# Side-chain changes in a minibinder against adenosylcobinamide kinase

The target is adenosylcobinamide kinase from a Nitrospinota bacterium.

Target sequence: MKGAKILVTGGVKSGKSDYALERGARVDGEKIFLATAQARDEEMKARIENHRKERPAEWRTLEEPFKVADALNRRKTGVFIIDCLTIWTSNHLEVSDDDVFQSQSLLLAEAVGNFGGTAILVTNEVGLGIIPADAASRKYGRWLGSLNRQIAAVCDEVVLMVAGQPVFIKRGI

Starting binder sequence: SGEIEARLREIAALKRDLRYQWTGLFFFLEDSPAGNIEGDAEAYAQMPSILRQMEDYSKEQARLRQ

Predicted starting complex, target first:
């Protein structure tokens, strides 16, 4: 039987990453934290390093700005936290058009669904933040919204974080 | 041409810098204290502009590659 697939969504400052760590801590196995952010300057390096130091020591951090599906496909089991789809989507705005992002989103959803272990994915809920009316902001909202729906479709659980409290939108049997 | 290739390289670097800026503002919003209303407002105001600039560069890339 495959491990649980859990999508954790919510607004900025809602406690999503803390909840993902709580859920990951309950599951035995090798703990891998896939960080989708990259640092180019010393201030961002320090922020990312502070986040790494705050995580429990059992979590091994891998930076994967693009190749999250490949990282999942290379392993049969374990506990992955993917933090986050919000940044992964913005990474793709640099290098992808609509067709490439759609293909990459389908590959990621397929990898999540096929993964034998537990995968916990952190994202932001479109509409629980400011989405300006300009075309570029609507494109980002469409990309993230579509990705979130595709990932949620292969997850056993979907959790909406509100003020640090989980609301279970989809719950596994 | 060499000029087109040089511009495409410049655009790629500019888009990557914009992506890093957006990521920095996103982390700021996630990490800032709940009472930092002015800092959060400044970040929220900047993030759509970054997305717009990236899209404008993507359109220029598409034109140059025709």
């Amino acid at each position: 039987m495959k491990g649980a697939k859990i999508l954790v969504t919510g607004g900025v400052k809602s406690g999503k990453s803390d909840y993902a760590l709580e859920r990951g801590a309950r599951v035995d196995g090798e703990k891998i934290f896939l960080a989708t952010a990259q640092a180019r300057d010393e201030e961002m390096k320090a922020r990312i390093e502070n986040h790494r130091k705050e995580r429990p020591a059992e979590w091994r951090t891998l930076e994967e700005p693009f190749k999250v599906a490949d990282a999942l496909n290379r392993r049969k089991t374990g506990v992955f936290i993917i933090d986050c789809l919000t940044i992964w989507t913005s990474n793709h705005l640099e290098v992808s058009d609509d067709d490439v992002f759609q293909s990459q989103s389908l590959l990621l959803a397929e990898a999540v669904g096929n993964f034998g272990g537990t995968a916990i994915l952190v994202t932001n809920e479109v509409g629980l933040g400011i989405i300006p009316a300009d075309a570029a902001s609507r494109k980002y909202g469409r990309w993230l919204g579509s990705l979130n729906r595709q990932i949620a479709a292969v997850c056993d659980e979907v959790v909406l974080m509100v003020a640090g409290q989980p609301v279970f939108i989809k719950r596994g049997i | 041409s060499g000029e087109i290739e040089a511009r495409l390289r410049e655009i790629a670097a500019l888009k990557r810098d914009l992506r890093y800026q957006w990521t920095g503002l996103f982390f700021f919003l996630e990490d800032s204290p709940a009472g930092n209303i002015e800092g959060d407002a400044e970040a929220y105001a900047q993030m759509p502009s970054i997305l717009r600039q990236m899209e404008d560069y993507s359109k220029e890339q598409a034109r140059l590659r025709q």

All structures here are predicted, and every statement about binding is computed from their interfaces rather than measured.

## Contacts along the two helices

The first round puts methionine in place of the binder's Phe27, which rests against the target's Ala37, Met44, Ile48 and Ile87 from the first helix. The change is predicted to improve binding and enters the baseline. Methionine keeps the target's Met44 and Ile87 and reaches Arg47, while the binder's Tyr20 gains a hydrogen bond to target Arg40. A flexible chain may fit this largely nonpolar patch better than a rigid ring.

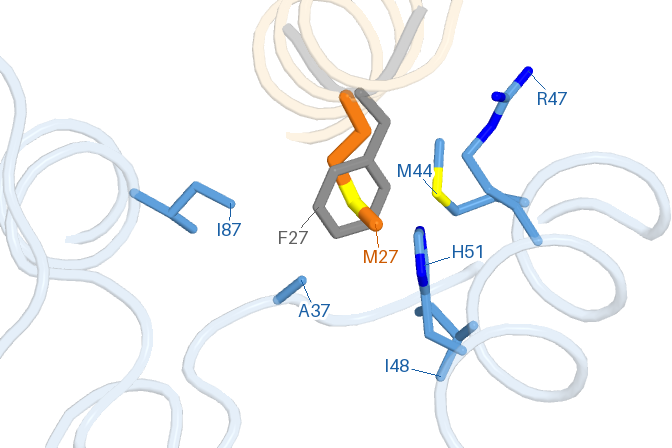
Methionine in place of Phe27 near target Met44, Arg47 and Ile87, with the old side chain gray, the new one orange and target residues blue. In every panel, a dashed line is a polar contact in that particular model; a bond that most other predictions lack is treated as absent in the text.

Round two places histidine at binder Phe26, which contacts the target's Cys84, Thr86, Ile87 and Asn124, and tyrosine at Glu55, which forms a salt bridge with target Lys139. Predicted affinity turns out far lower, and the baseline stands. The model cannot place this binder reliably, so neither change can be singled out.

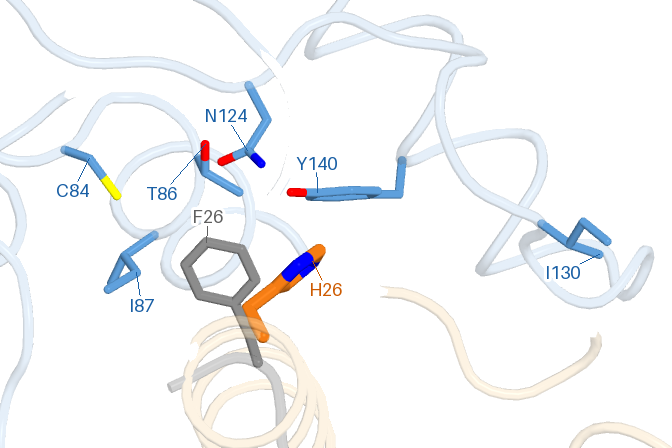
Histidine in place of Phe26, with target Cys84, Thr86, Ile87 and Asn124.

Next comes isoleucine in place of Pro48, a second-helix residue of the binder lying against target Pro132. Modelled binding is about the same, and proline stays. Isoleucine meets the same partner, suggesting that either nonpolar side chain serves.

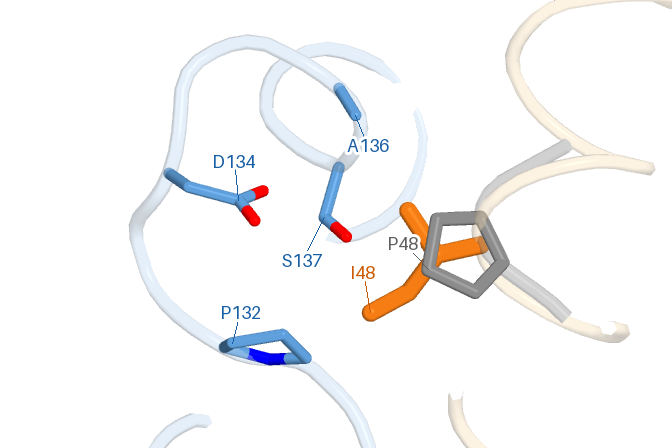
Isoleucine in place of Pro48, beside target Pro132.

Round four puts glutamate in place of binder Arg19, which hydrogen-bonds to the target's Gln38 and Asn91 and pairs with Glu94. It also puts phenylalanine in place of Leu29, whose backbone bonds to target Lys13. Together they weaken predicted binding greatly and are discarded. Glutamate finds the target's Arg40 and Ser90 but sits near the like charge of Glu94, which also loses its salt bridge with binder Arg16. Phenylalanine only grazes the target and lacks the backbone bond. Either disturbance could account for the loss.

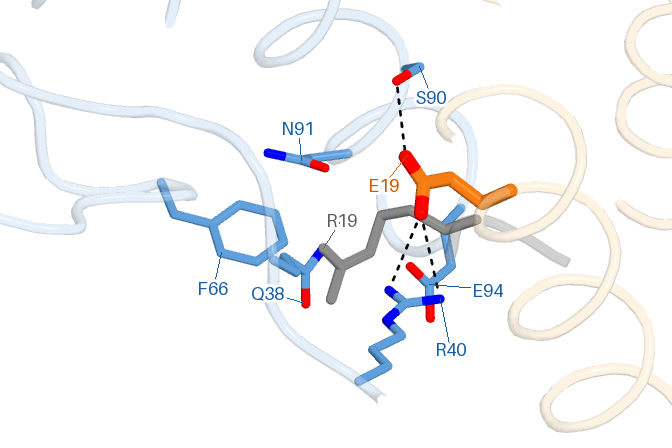
Glutamate in place of Arg19, with target Gln38, Arg40, Ser90, Asn91 and Glu94.

Round five introduces tryptophan in place of binder Phe26, beside target Thr86 and Ile87, and glutamine in place of Tyr44, which brushes target Val12 and Gly129. Computed affinity is essentially unchanged, so neither is kept. Tryptophan trades the target's Cys84 for Val12, and glutamine remains peripheral. There appears to be room for a larger ring at position 26.

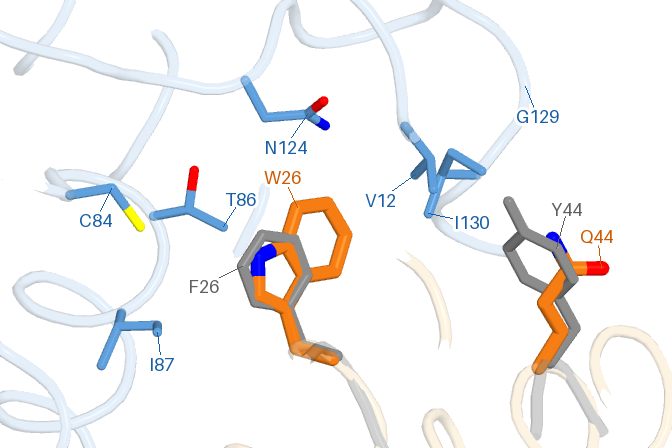
Tryptophan in place of Phe26 and glutamine in place of Tyr44, with target Val12, Thr86, Ile87, Asn124 and Ile130.

Round six tries glutamate in place of binder Asp31, which pairs with target Arg47 and hydrogen-bonds to His51, together with glutamine in place of Leu51, which touches target Ser137. Predicted binding is much weaker, and the baseline holds. The longer acid keeps the target's His51 but loses Arg47, while glutamine shifts to target Tyr140. The broken salt bridge may matter, as may the departure from leucine's shape.

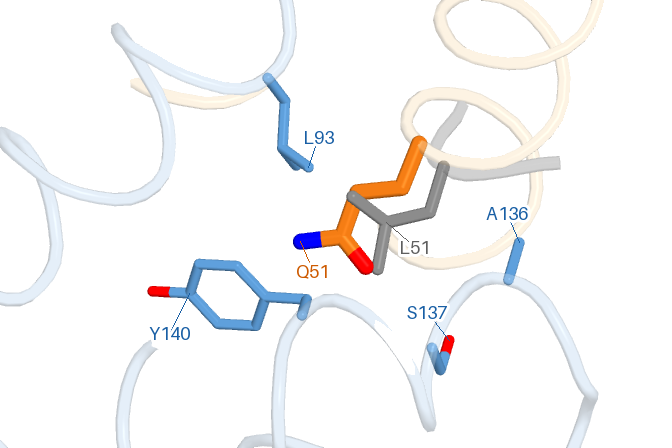
Glutamine in place of Leu51, with target Leu93, Ala136, Ser137 and Tyr140.

## The patch around the target's Asn124

Round seven tests tyrosine alone in place of binder Phe26, on the target's Cys84, Thr86, Ile87 and Asn124. This has no appreciable effect on predicted binding and is not retained. Tyrosine hydrogen-bonds to the target's Asn124 but leaves Cys84. The new bond may simply repay the cost of removing a hydroxyl from water.

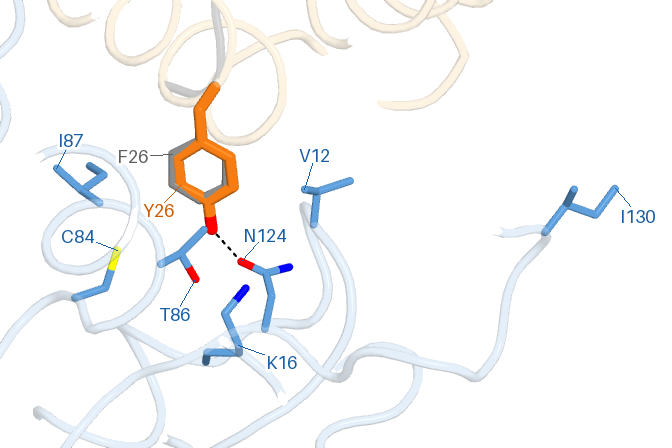
Tyrosine in place of Phe26, with target Cys84, Thr86, Ile87 and Asn124.

Round eight combines that tyrosine with tryptophan in place of binder Glu30, which touches target Val12, bonds to the backbone of Lys13 and pairs with Lys16. Modelled affinity turns out lower, and the pair is dropped. Tryptophan lies against the target's His51 and Asp83 instead. Since tyrosine alone is neutral, losing the acid's polar contacts is the likely cause.

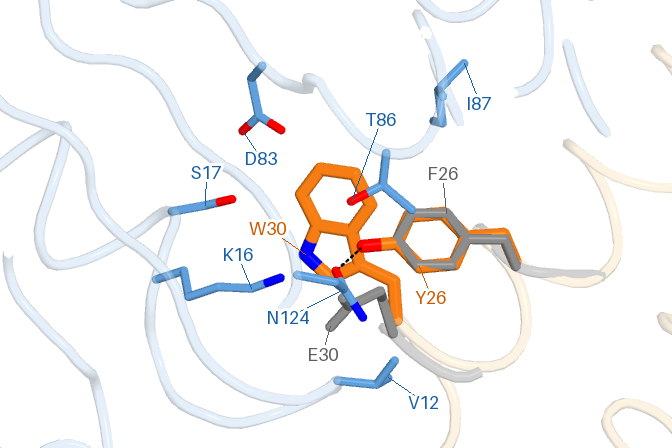
Tyrosine in place of Phe26 and tryptophan in place of Glu30, with target Val12, Lys16, Asp83 and Asn124.

## The second helix and the target's charged residues

Round nine puts aspartate in place of binder Glu55, the partner of target Lys139. Expected binding is much the same, and glutamate remains. The shorter acid still forms the salt bridge, so exact length seems unimportant.

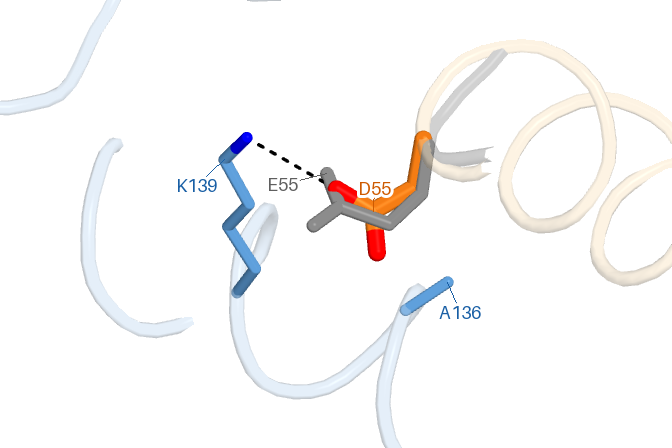
Aspartate in place of Glu55, with target Ala136 and Lys139.

Round ten brings isoleucine in place of binder Asp40, which pairs with target Lys13, and phenylalanine in place of Leu51, next to target Ser137. The changes are predicted to weaken binding sharply and are set aside. Phenylalanine spreads over the target's Leu93, Ala136, Ser137 and Tyr140, but isoleucine makes no lasting contact. Target Lys13 loses both the salt bridge and its bond to the binder's Leu29 backbone, which may outweigh the added packing.

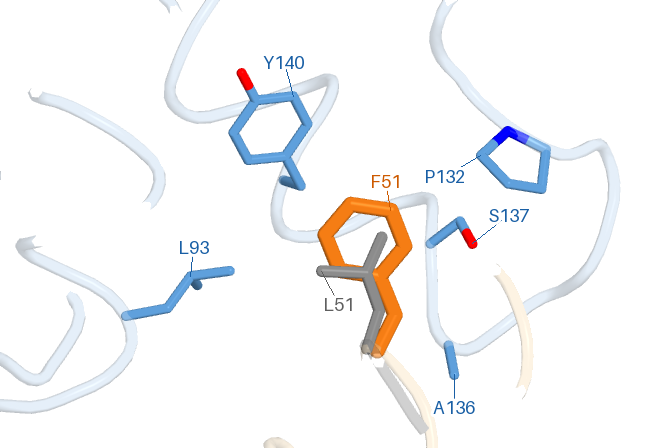
Phenylalanine in place of Leu51, with target Leu93, Ala136, Ser137 and Tyr140.

Round eleven returns to binder Arg19 and its target partners Gln38, Asn91 and Glu94, this time with asparagine. Predicted affinity is about unchanged, and arginine is retained. Asparagine hydrogen-bonds to the target's Ser90, Asn91 and Glu94, so a neutral polar group can apparently stand in for the charge. The salt bridge from binder Arg16 disappears here too, making it an unlikely sole explanation for round four.

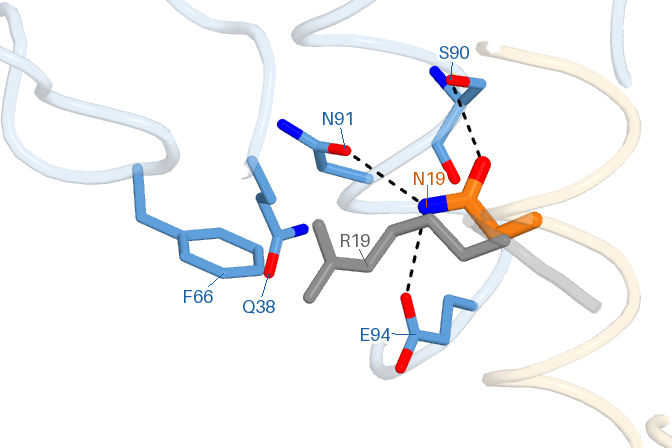
Asparagine in place of Arg19, with target Gln38, Ser90, Asn91 and Glu94.

## The target's Val12–Lys13 loop and neighbouring surfaces

Round twelve puts glutamate in place of binder Leu29, whose backbone bonds to target Lys13. Modelled binding is far weaker, and leucine stays. No dependable arrangement emerges, so contacts cannot explain the result. Leucine's size and nonpolar character may help seat this end of the helix.

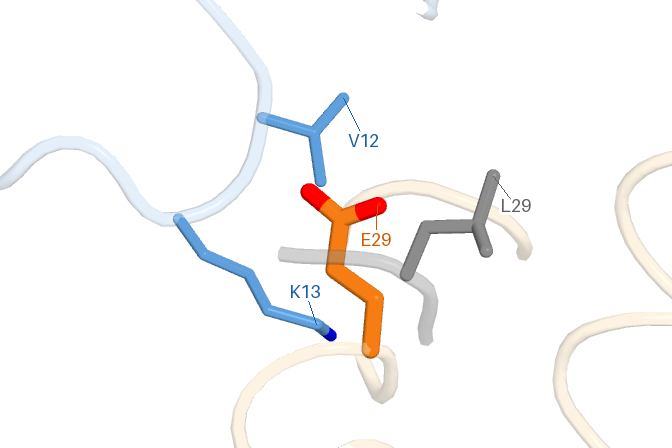
Glutamate in place of Leu29, laid onto the baseline's pose beside target Val12 and Lys13.

Round thirteen pairs histidine in place of binder Phe26, near target Thr86, Ile87 and Asn124, with arginine in place of Tyr44, which skims target Val12 and Gly129. The combination improves predicted binding and becomes the baseline. Histidine keeps the target's Thr86 and Ile87 and hydrogen-bonds to Asn124, while arginine makes only glancing contact with Val12. Binder Glu30 also bonds to target Asn124, and Leu29 now packs against target Val12. A compact polar ring may let these neighbours settle, but neither change is tested alone. Histidine is evidently acceptable in this setting, which casts suspicion on the tyrosine at position 55 in round two.

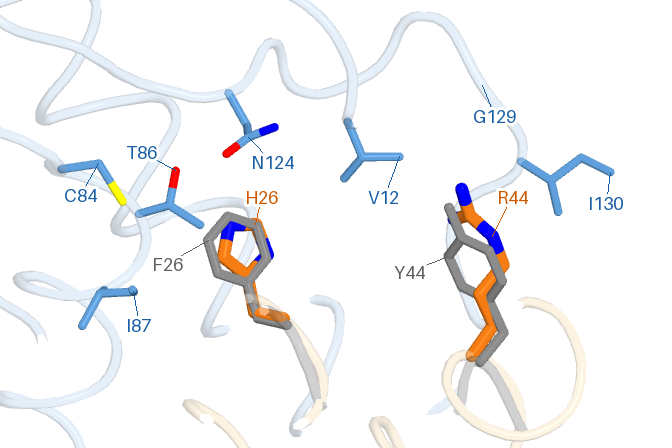
Histidine in place of Phe26 and arginine in place of Tyr44, with target Val12, Thr86, Ile87 and Asn124.

Round fourteen places isoleucine at binder Tyr20, which covers the target's Gln38, Ala39 and Arg40, and alanine at Leu29, now against target Val12. Computed affinity turns out far lower, leaving the baseline intact. Isoleucine reaches only the target's Arg40. Alanine keeps the backbone bond to target Lys13 but loses Val12, and binder His26 no longer bonds to target Asn124. Both smaller side chains cover less surface, a plausible reason for the decline.

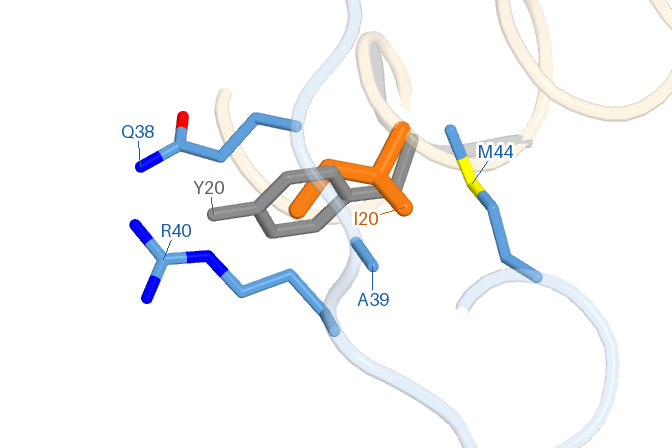
Isoleucine in place of Tyr20, with target Gln38, Ala39 and Arg40.

Round fifteen puts glutamate in place of binder Lys15, which bonds to the backbone of target Glu94, and aspartate in place of Glu30, which engages the target's Val12, Lys13, Lys16 and Asn124. Predicted binding is much weaker, and both are rejected. The complex is too uncertain to interpret. Repulsion from target Glu94 and insufficient reach at position 30 are both possible causes.

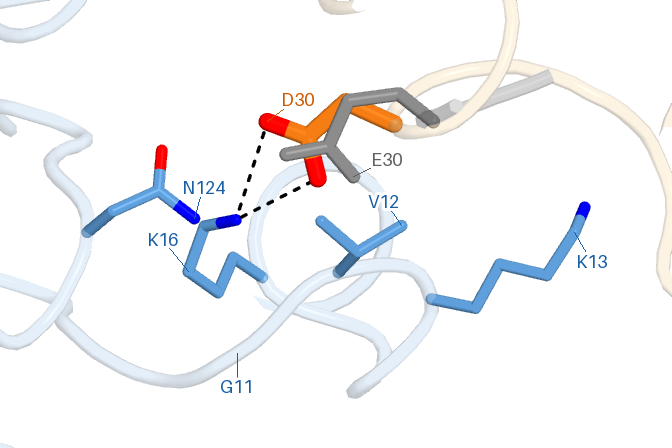
Aspartate in place of Glu30, with target Val12, Lys13, Lys16 and Asn124.

Round sixteen tries asparagine in place of Ser32, a binder loop residue that bonds to target Lys13 through both backbone and side chain. With it comes tryptophan in place of Leu51, which contacts the target's Ala136, Ser137 and Tyr140. The pair weakens modelled binding greatly and is not adopted. Asparagine scarcely reaches target Lys13, and tryptophan exchanges the target's Ala136 for Leu93. The lost hydrogen bonds may be responsible, or the bulky ring may displace the binder.

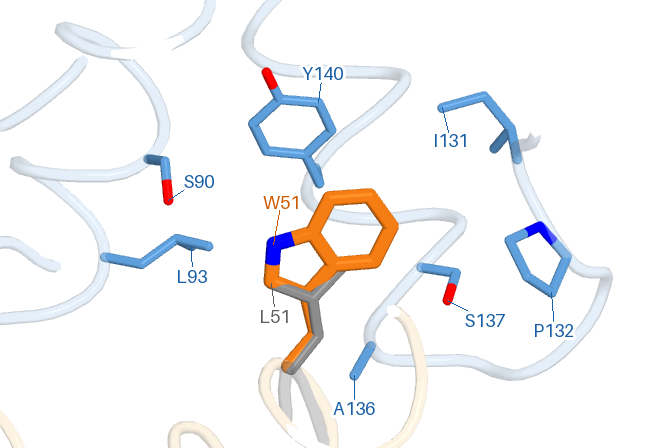
Tryptophan in place of Leu51, with target Leu93, Ala136, Ser137 and Tyr140.

Round seventeen tests aspartate in place of binder Glu55, opposite target Lys139, on the current baseline. Predicted affinity is again about unchanged, and glutamate stays. Aspartate preserves the salt bridge and touches target Ala136, supporting the view that either acid suffices.

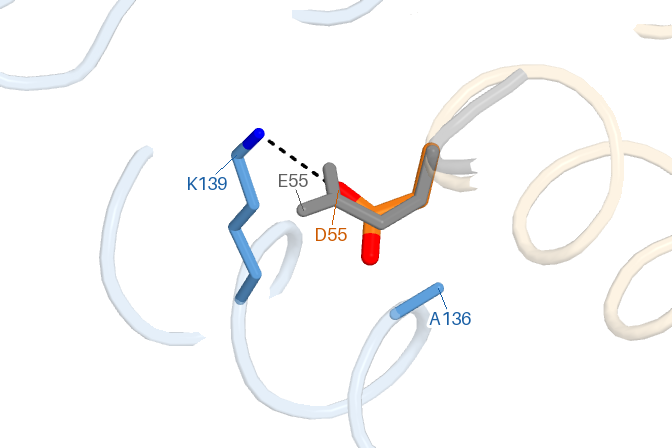
Aspartate in place of Glu55, beside target Ala136 and Lys139.

## What the predictions favor

The best design is the baseline from round thirteen, carrying His26, Met27 and Arg44. Its interface is modelled with confidence, and it is predicted to bind far better than the starting design.

Final binder sequence: SGEIEARLREIAALKRDLRYQWTGLHMFLEDSPAGNIEGDAEARAQMPSILRQMEDYSKEQARLRQ

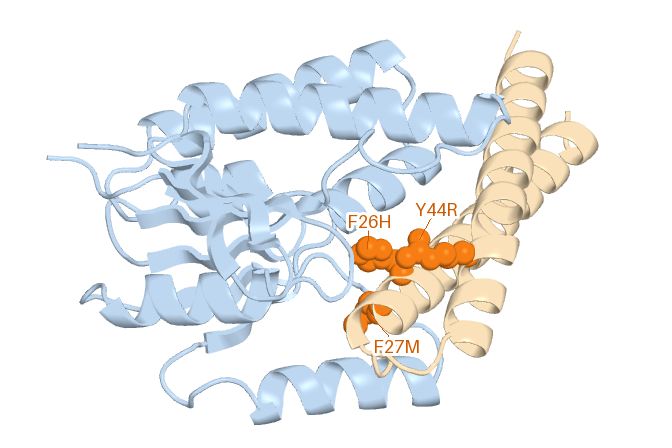
The final complex, with the target pale blue, the binder pale orange and the side chains that differ from the start as orange spheres.

The predictions favor a first helix that combines nonpolar packing with well-placed polar groups. Methionine at binder position 27, against the target's Met44, Arg47 and Ile48, is the only gain traced to a single change. Position 26 accepts several rings over target Thr86 and Ile87, with histidine preferred only in the company of Arg44. Binder Trp22 and Tyr20 provide aromatic cover for target Tyr140 and the Gln38–Arg40 loop, respectively.

Around the target's Val12, Lys13 and Lys16, the models favor leucine at binder position 29, glutamate at 30, serine at 32 and aspartate at 40. Every variant altering one of these is predicted to bind more weakly, although only position 29 is changed alone. Binder Asp31 suits target Arg47 and His51. Target Glu94 is met by the binder's Lys15, Arg16 and Arg19, the last replaceable by asparagine. On the second helix, position 48 takes proline or isoleucine, and position 55 takes either acid.

The predictions argue against an acid at binder position 29 and against losing the polar contacts to target Lys13 and Lys16. More tentatively, since the evidence comes from paired changes, they discourage placing acids beside target Glu94, shrinking binder Tyr20, lengthening Asp31, removing the acid at 55, or replacing Leu51 with a polar or bulkier side chain.